Biochemist: The target is the ribonuclease P protein component from Pelomicrobium: MTLTVRPHSLPKAARLRQPGEFRAVFESRRSFAGRYFQVFARRNGLGMARLGLVVSRKVAPRAVDRNYAKRIAREVFRQRRASLGAEDIVVRLKRAIPRAEGIAAQQELAALMERIAPCRAS

The starting binder is a nanobody: QVQLVESGGGLVQAGGSLRLSCAASGFLSNLILMAWYRQAPGKEREWVAAIFADSGSTRYADSVKGRFTISRDNAKNTVYLQMNSLKPEDTAVYYCNVLTMAGSDDVEEYWGQGTQVTVSA

Modelled complex:
């Protein structure tokens, strides 16, 4: 049993950290949107999935709301990392997520990632 | 803090031209992109064009390709949208959008207040 939980924070290798990495994802034109999130994706050639987050103060003025949205995005990504494959993923928050709507937001993001990662790339 | 101010909107007849400007106050380190969006009455805000900071490459929505040109003046922290061959369906509030890196894995997103473009038939 591990008690030292980095609260599902991602290692640096699984994060997008440079402007050019975000540009590459945005240039791919692969995106899907729901009520809370828009997700962009690009194949990377690294053999692993990576995550970038866009959670603006305009969308979520309070830090607690931004952190909540980030936690949701990181947790859904962590659960799906293996199935996503070699994809760079950017998750952009479209609106703040009330706590009462957290499960719906998680389900939405999981569905968006499934549409991006699938499946049958021939 | 970054503030974005759009200008250059107005009323123009179909077939005419306008040039929008967006001036960013403050900074431009670690800029990812500058972009234009628009929102027509009763419709969702839609992306129009983007220019990427590291490459200078540009991208356009299909509805404006060939008619609109995005460009950037790095010295003035300003992005432009040259809109030619305007159509009534281009009528919208046009918004400036900027993405920057703010820390190791954080992206900051900024929006302007918008400038109205009205294209009469």
């Amino acid at each position: 049993m591990t008690l030292t939980v980095r609260p599902h924070s991602l290692p640096k290798a699984a994060r997008l950290r440079q402007p050019g990495e975000f540009r590459a994802v945005f240039e791919s034109r692969r995106s899907f949107a729901g009520r809370y999130f828009q997700v962009f994706a690009r194949r990377n050639g690294l053999g692993m999935a990576r995550l970038g987050l866009v959670v603006s103060r305009k969308v979520a003025p309070r830090a607690v709301d931004r952190n909540y949205a980030k936690r949701i995005a990181r947790e859904v990504f962590r659960q799906r990392r293996a199935s996503l494959g070699a994809e760079d993923i950017v998750v952009r928050l479209k609106r703040a997520i009330p706590r009462a709507e957290g499960i719906a937001a998680q389900q939405e993001l999981a569905a968006l990632m499934e549409r991006i990662a699938p499946c049958r790339a021939s | 803090q970054v503030q974005l101010v759009e200008s250059g909107g107005g009323l123009v007849q179909a077939g005419g031209s306008l040039r929008l400007s967006c001036a960013a106050s403050g900074f431009l380190s670690n800029l990812i992109l500058m972009a234009w969006y628009r929102q027509a009455p009763g419709k969702e805000r839609e992306w129009v064009a983007a220019i990427f900071a590291d490459s200078g490459s540009t991208r356009y929505a299909d509805s404006v390709k060939g008619r609109f040109t995005i460009s950037r003046d790095n010295a003035k922290n300003t992005v432009y949208l040259q809109m030619n061959s305007l159509k009534p369906e281009d009528t919208a509030v046009y918004y400036c959008n900027v993405l920057t890196m703010a820390g190791s894995d954080d992206v900051e997103e900024y929006w302007g207040q918008g400038t109205q473009v009205t294209v009469s038939a």

Numbering runs sequentially along each chain, with no antibody scheme. Where do the two meet?

Structural biologist: The binder's CDR1 and CDR2 loops face a target helix bearing Pro19, Phe22, Arg23, Phe26 and Glu27. CDR3 reaches from that helix to the target strand containing Val54, among basic target residues such as Arg15, Lys70 and Arg92. All structures and outcomes here are computed rather than measured, with each comparison reflecting how a structure prediction model scores the variant's interface.

Biochemist: What does Asn30Asp + Ile32Pro do in the binder's CDR1?

Structural biologist: It scores far below the starting design. Originally, binder Ile32 rests against target Pro19 and Phe22, while Asn30 grazes Pro19. The variant has no reliable pose, so its contacts cannot tell us which substitution is responsible.

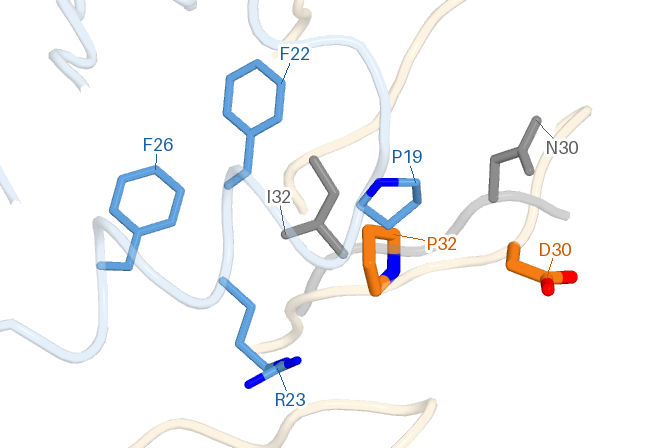
Asn30Asp + Ile32Pro is overlaid on the earlier pose near target Pro19, Phe22, Arg23 and Phe26, with old side chains gray, new ones orange and target residues blue. Here and below, any dashes link polar atoms that lie close in one sampled model; the discussion ignores those that don't recur across predictions.

Biochemist: And Asp105Gly + Val107Ala, in CDR3?

Structural biologist: That scores far above the start and becomes the current lead. Binder position 105 gives up its salt bridge to target Arg15, but Ala107 keeps valine's contacts with target Phe22 and Val54 and adds backbone hydrogen bonds to Leu53 and Val55. Smaller side chains probably let the loop approach closely enough to pair with the target strand. Both substitutions carry forward.

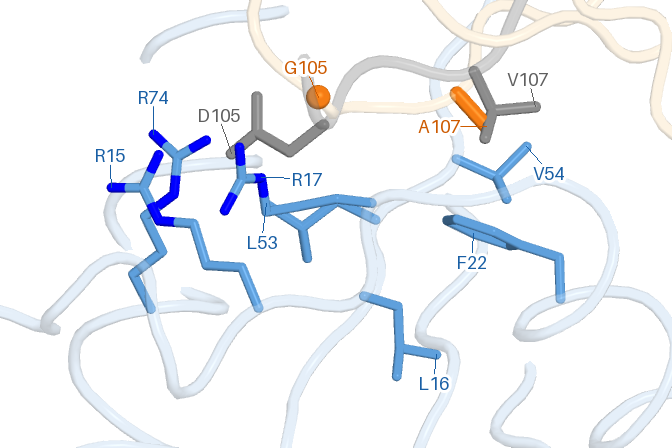
Asp105Gly + Val107Ala is shown with target Arg15, Phe22, Leu53 and Val54.

Biochemist: What about Glu109Phe, further along CDR3?

Structural biologist: It scores far below the current lead. Binder Glu109 forms a salt bridge with target Arg92 and a hydrogen bond from its backbone to Ser56. Phenylalanine lies against target Val54 and Arg92 but makes neither link, suggesting that packing cannot replace the charge pairing.

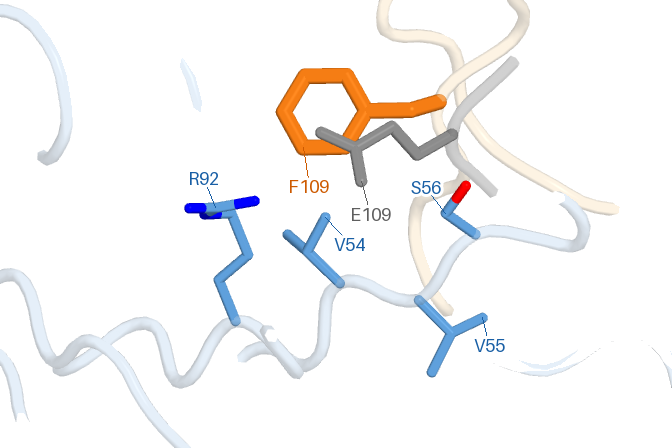
Glu109Phe appears beside target Val54, Val55, Ser56 and Arg92.

Biochemist: How does Met101Gly fare in the same loop?

Structural biologist: It comes in below the current lead. Binder Met101 lies across target Arg17, Pro19 and Phe22, whereas glycine makes no lasting contact. The long, flexible side chain probably covers a useful patch at the start of the helix.

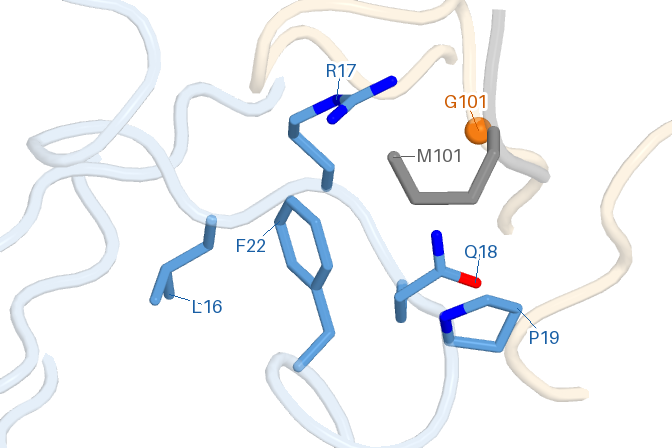
Met101Gly is shown with target Arg17, Gln18, Pro19 and Phe22.

Biochemist: What happens with Leu31Phe + Gly105Tyr?

Structural biologist: The pair scores below the current lead. Binder position 31, in CDR1, only brushes target Pro19 either way. Tyr105 reaches target Lys12, Arg15 and Arg17, where glycine made only light contacts, but binder Glu109 loses its packing against target Val54. The ring may disturb how CDR3 sits, though neither substitution is isolated.

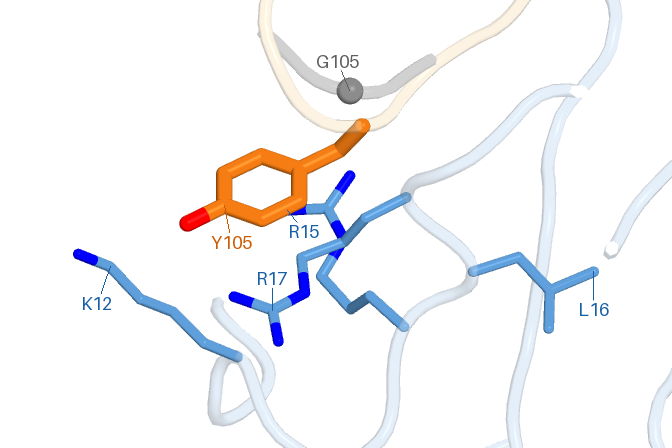
Gly105Tyr appears with target Lys12, Arg15, Leu16 and Arg17.

Biochemist: And Ser104Gly + Glu109Ile, both in CDR3?

Structural biologist: They score far below the current lead. Glycine loses only serine's faint contact with target Arg15. Isoleucine, like phenylalanine, keeps the backbone bond to target Val55 but loses the links to Ser56 and the Arg92 salt bridge, making it the likelier cause.

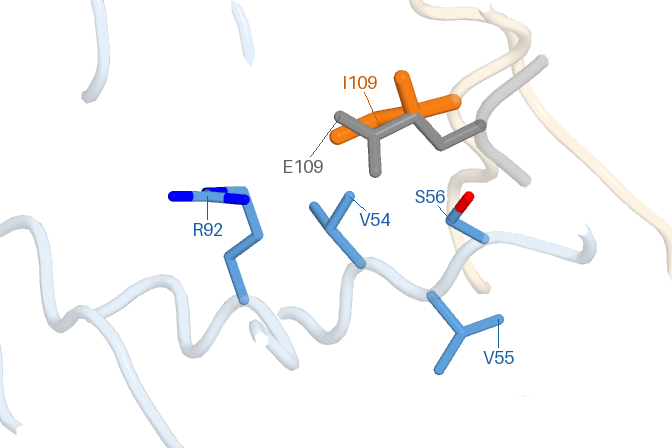
Glu109Ile is shown beside target Val54, Val55, Ser56 and Arg92.

Biochemist: What does the neighboring substitution Glu108Asp do?

Structural biologist: It scores about level with the current lead, which stays. Either acid just skims target Val55, so shortening the side chain has little to disrupt. Binder Glu109 loses its backbone bond to Val55 without evident cost.

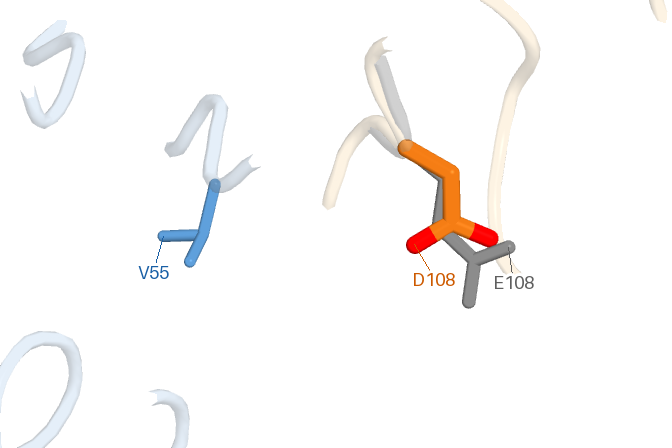
Glu108Asp is drawn with target Val55.

Biochemist: How about Leu33Asn + Ser104Gly?

Structural biologist: The score is essentially unchanged, and neither is kept. In CDR1, asparagine gives up most of leucine's contact with target Phe26, while the backbone of binder Gly104 gains a hydrogen bond to target Arg15. These effects may be small, or they may cancel.

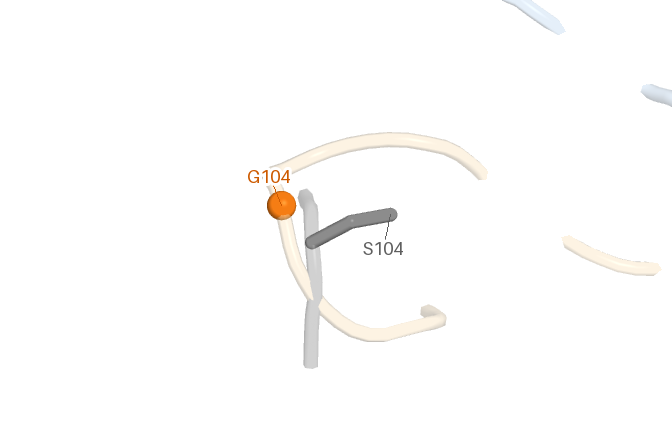
Ser104Gly is shown with no target residue near enough to draw.

Biochemist: What does Ile32Pro do alone?

Structural biologist: It scores far below the current lead. Proline loses isoleucine's hold on target Pro19 and Phe22, and the binder's CDR2 also loses packing against target Arg23 and Phe26. Proline restricts the backbone and lacks an amide hydrogen, so it may reshape CDR1 and unsettle the neighboring loop.

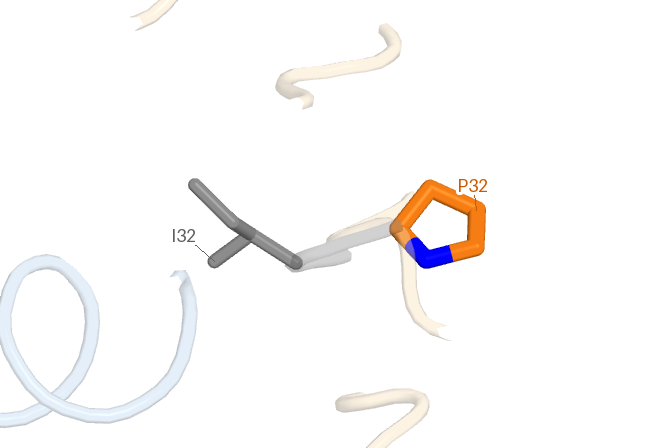
Ile32Pro is shown with the old binder overlaid on the new pose and no target residue near enough to draw.

Biochemist: Back in CDR3, what about Asp106Gly?

Structural biologist: It scores on a par with the current lead and is not adopted. Binder Asp106 contacts target Leu53 and forms salt bridges with Lys70 and Arg74, while glycine merely grazes Phe22 and Leu53. Those bridges apparently bring little net benefit, perhaps because pairing charges also means stripping water from them.

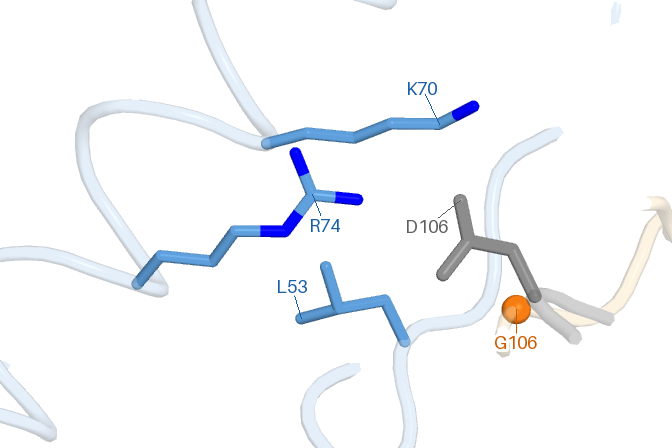
Asp106Gly appears with target Leu53, Lys70 and Arg74.

Biochemist: And Leu99Phe + Asp106Glu in that loop?

Structural biologist: This trial scores below the current lead. Binder Phe99 keeps leucine's contacts with target Phe26 and Val54 and adds Arg92. Binder Glu106 retains both salt bridges but leaves target Leu53. CDR2 also loses some packing on the helix, so the added bulk at either position may shift the fit.

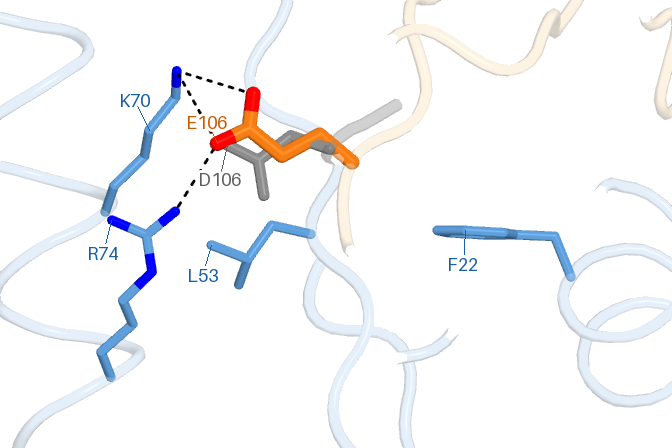
Asp106Glu is shown with target Phe22, Leu53, Lys70 and Arg74.

Biochemist: What comes of Phe52Pro + Glu108Trp?

Structural biologist: It lands below the current lead. Tryptophan turns a marginal contact into packing against target Val55, Ser56, Arg57 and Arg66. In CDR2, however, binder Phe52 spans target Arg23, Phe26 and Glu27, and proline retains only Arg23. Losing that aromatic cover may outweigh anything tryptophan adds.

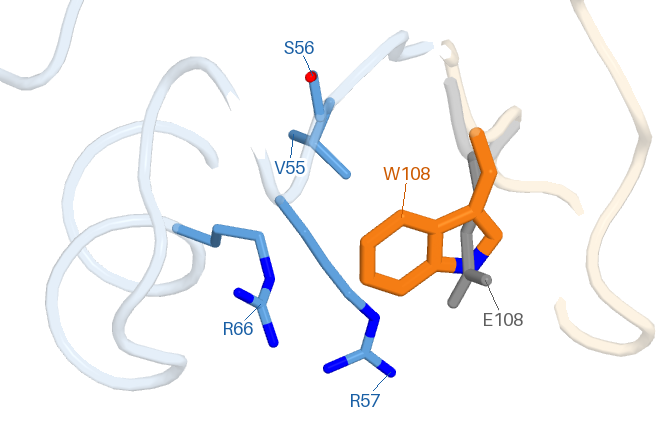
Glu108Trp appears beside target Val55, Ser56, Arg57 and Arg66.

Biochemist: How does Ser57Asn + Ala107Tyr compare?

Structural biologist: It scores far below the current lead, with no dependable pose. In the lead, Ser57 of CDR2 hydrogen-bonds to target Glu27, and binder Ala107 sits against the target strand. Tyrosine may be too large there, but there are no trustworthy new contacts to confirm that.

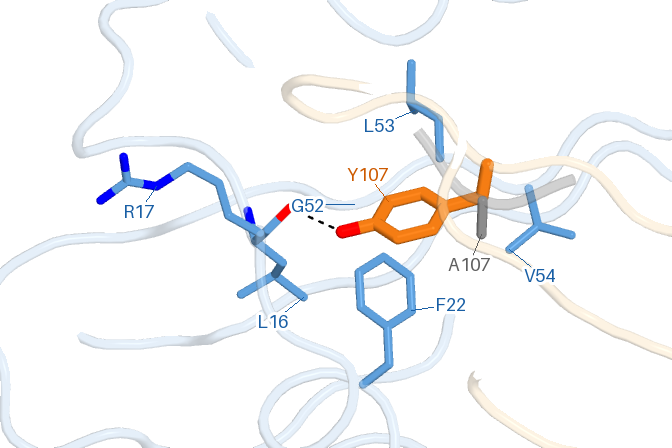
Ala107Tyr is drawn with target Phe22, Gly52, Leu53 and Val54.

Biochemist: What about Asn30Leu + Ile32Val in CDR1?

Structural biologist: The pair roughly ties with the current lead, which stays. Valine preserves isoleucine's contacts with target Pro19 and Phe22, and leucine lies more fully against Pro19 than asparagine does. A smaller branched hydrophobic residue seems acceptable at binder position 32, at least alongside Leu30.

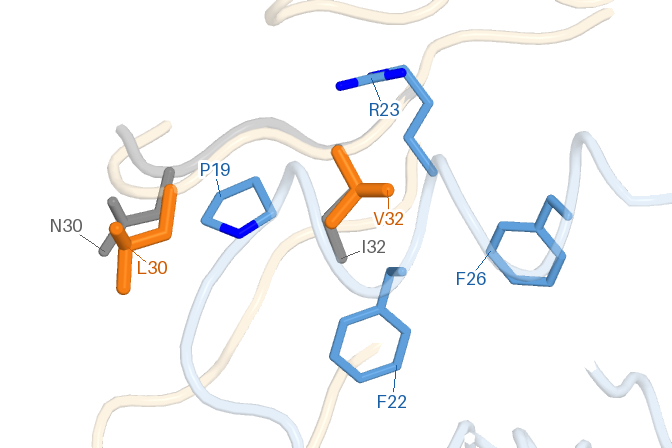
Asn30Leu + Ile32Val is shown with target Pro19, Phe22, Arg23 and Phe26.

Biochemist: And Ile32Thr + Ser104Tyr?

Structural biologist: That scores far below the current lead. Threonine loses target Phe22 and only brushes Pro19, while tyrosine reaches target Lys12 and Arg17 and bonds through its backbone to Arg15. The pose shifts, taking binder Leu33 and Phe52 off target Phe26. Threonine is about valine's size, so its polarity may be the problem, though tyrosine could also drive the shift.

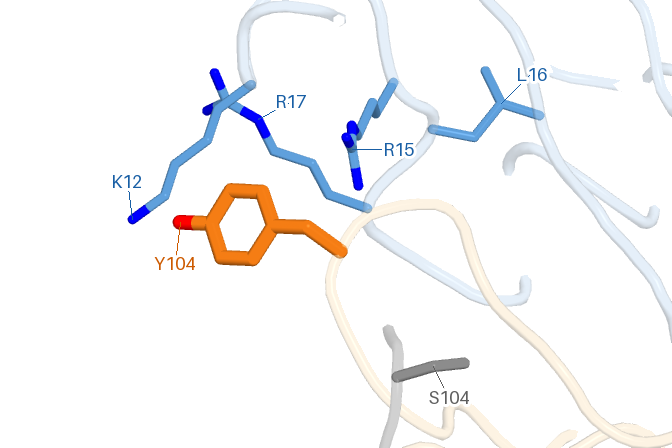
Ser104Tyr appears near target Lys12, Arg15, Leu16 and Arg17, with the old binder overlaid on the new pose.

Biochemist: What does Met101Gly + Ala107Val do?

Structural biologist: It scores far below the current lead, a larger drop than with Met101Gly alone. Methionine's contacts vanish again, and valine still touches target Phe22 and Val54 but loses the backbone bonds to Leu53 and Val55. This supports the idea that alanine's small size permits strand pairing.

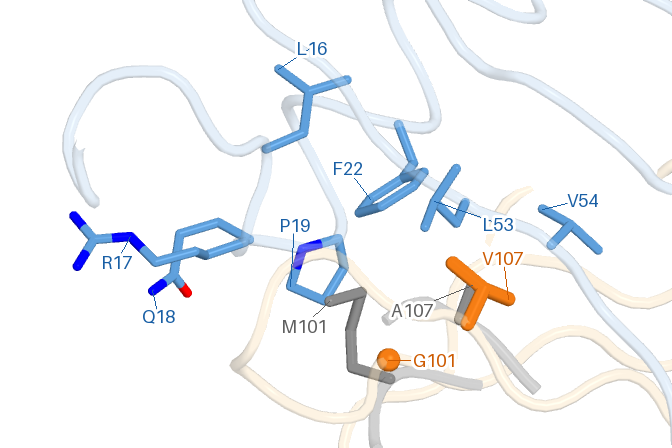
Met101Gly + Ala107Val is shown with target Arg17, Pro19, Phe22, Leu53 and Val54.

Biochemist: How does Asp106Leu fare?

Structural biologist: It scores above the current lead and replaces it. Leucine gives up the salt bridges to target Lys70 and Arg74 but still packs against Leu53 and Lys70, and binder Gly105 gains backbone hydrogen bonds to target Leu16 and Leu53. A nonpolar side chain probably suits Leu53 and the hydrocarbon stem of Lys70, helping the loop settle.

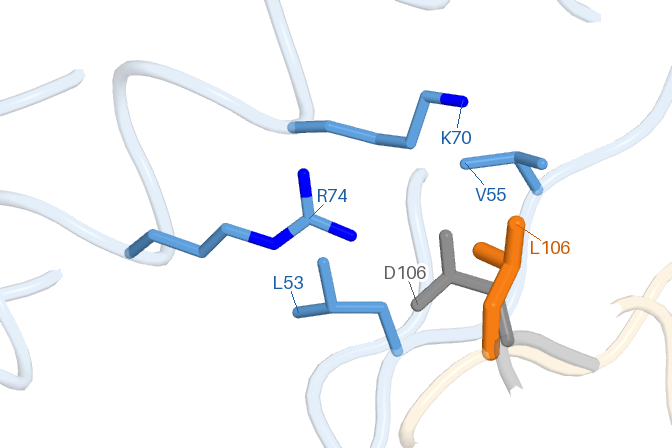
Asp106Leu appears with target Leu53, Val55, Lys70 and Arg74.

Biochemist: What happens with Ile32Phe + Gly105Leu?

Structural biologist: It scores far below the current lead. Binder Phe32 still contacts target Pro19 and Phe22, and Leu105 keeps glycine's backbone bonds while adding packing against target Arg15, Leu51 and Leu53. Binder Met101 loses target Arg17, but the contacts do not explain so large a drop.

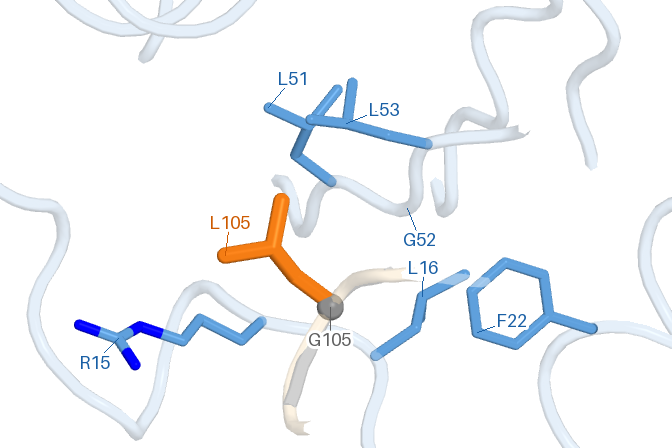
Gly105Leu is shown with target Arg15, Leu16, Leu51 and Leu53.

Biochemist: Which design is best overall?

Structural biologist: The one carrying Asp105Gly + Asp106Leu + Val107Ala, which scores far above the start and has a confidently predicted interface. Its sequence is: QVQLVESGGGLVQAGGSLRLSCAASGFLSNLILMAWYRQAPGKEREWVAAIFADSGSTRYADSVKGRFTISRDNAKNTVYLQMNSLKPEDTAVYYCNVLTMAGSGLAEEYWGQGTQVTVSA

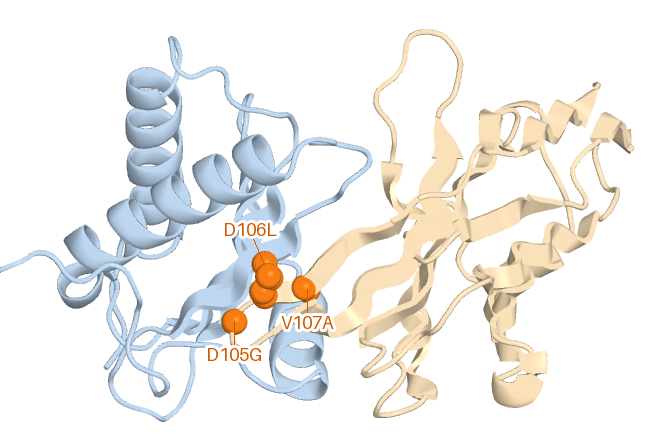
The whole final complex shows the target in pale blue and the binder in pale orange, with side chains that differ from the start as orange spheres.

Biochemist: So what does this target want from a binder?

Structural biologist: The predictions favor a CDR3 whose backbone pairs with target Leu16, Leu53 and Val55, using glycine at binder position 105, nonpolar leucine at 106 and small alanine at 107. They also favor glutamate at 109, facing target Arg92, although the acid at 106 is dispensable despite its basic neighbors.

Over the target helix, they favor hydrophobic cover: a branched aliphatic residue at binder position 32, methionine at 101 and probably an aromatic ring at 52. They disfavor proline at 32, glycine at 101, hydrophobic replacements at 109 and extra bulk at 107. Large residues at 105 and polar or aromatic ones at 32 also look risky, though that evidence comes only from paired substitutions.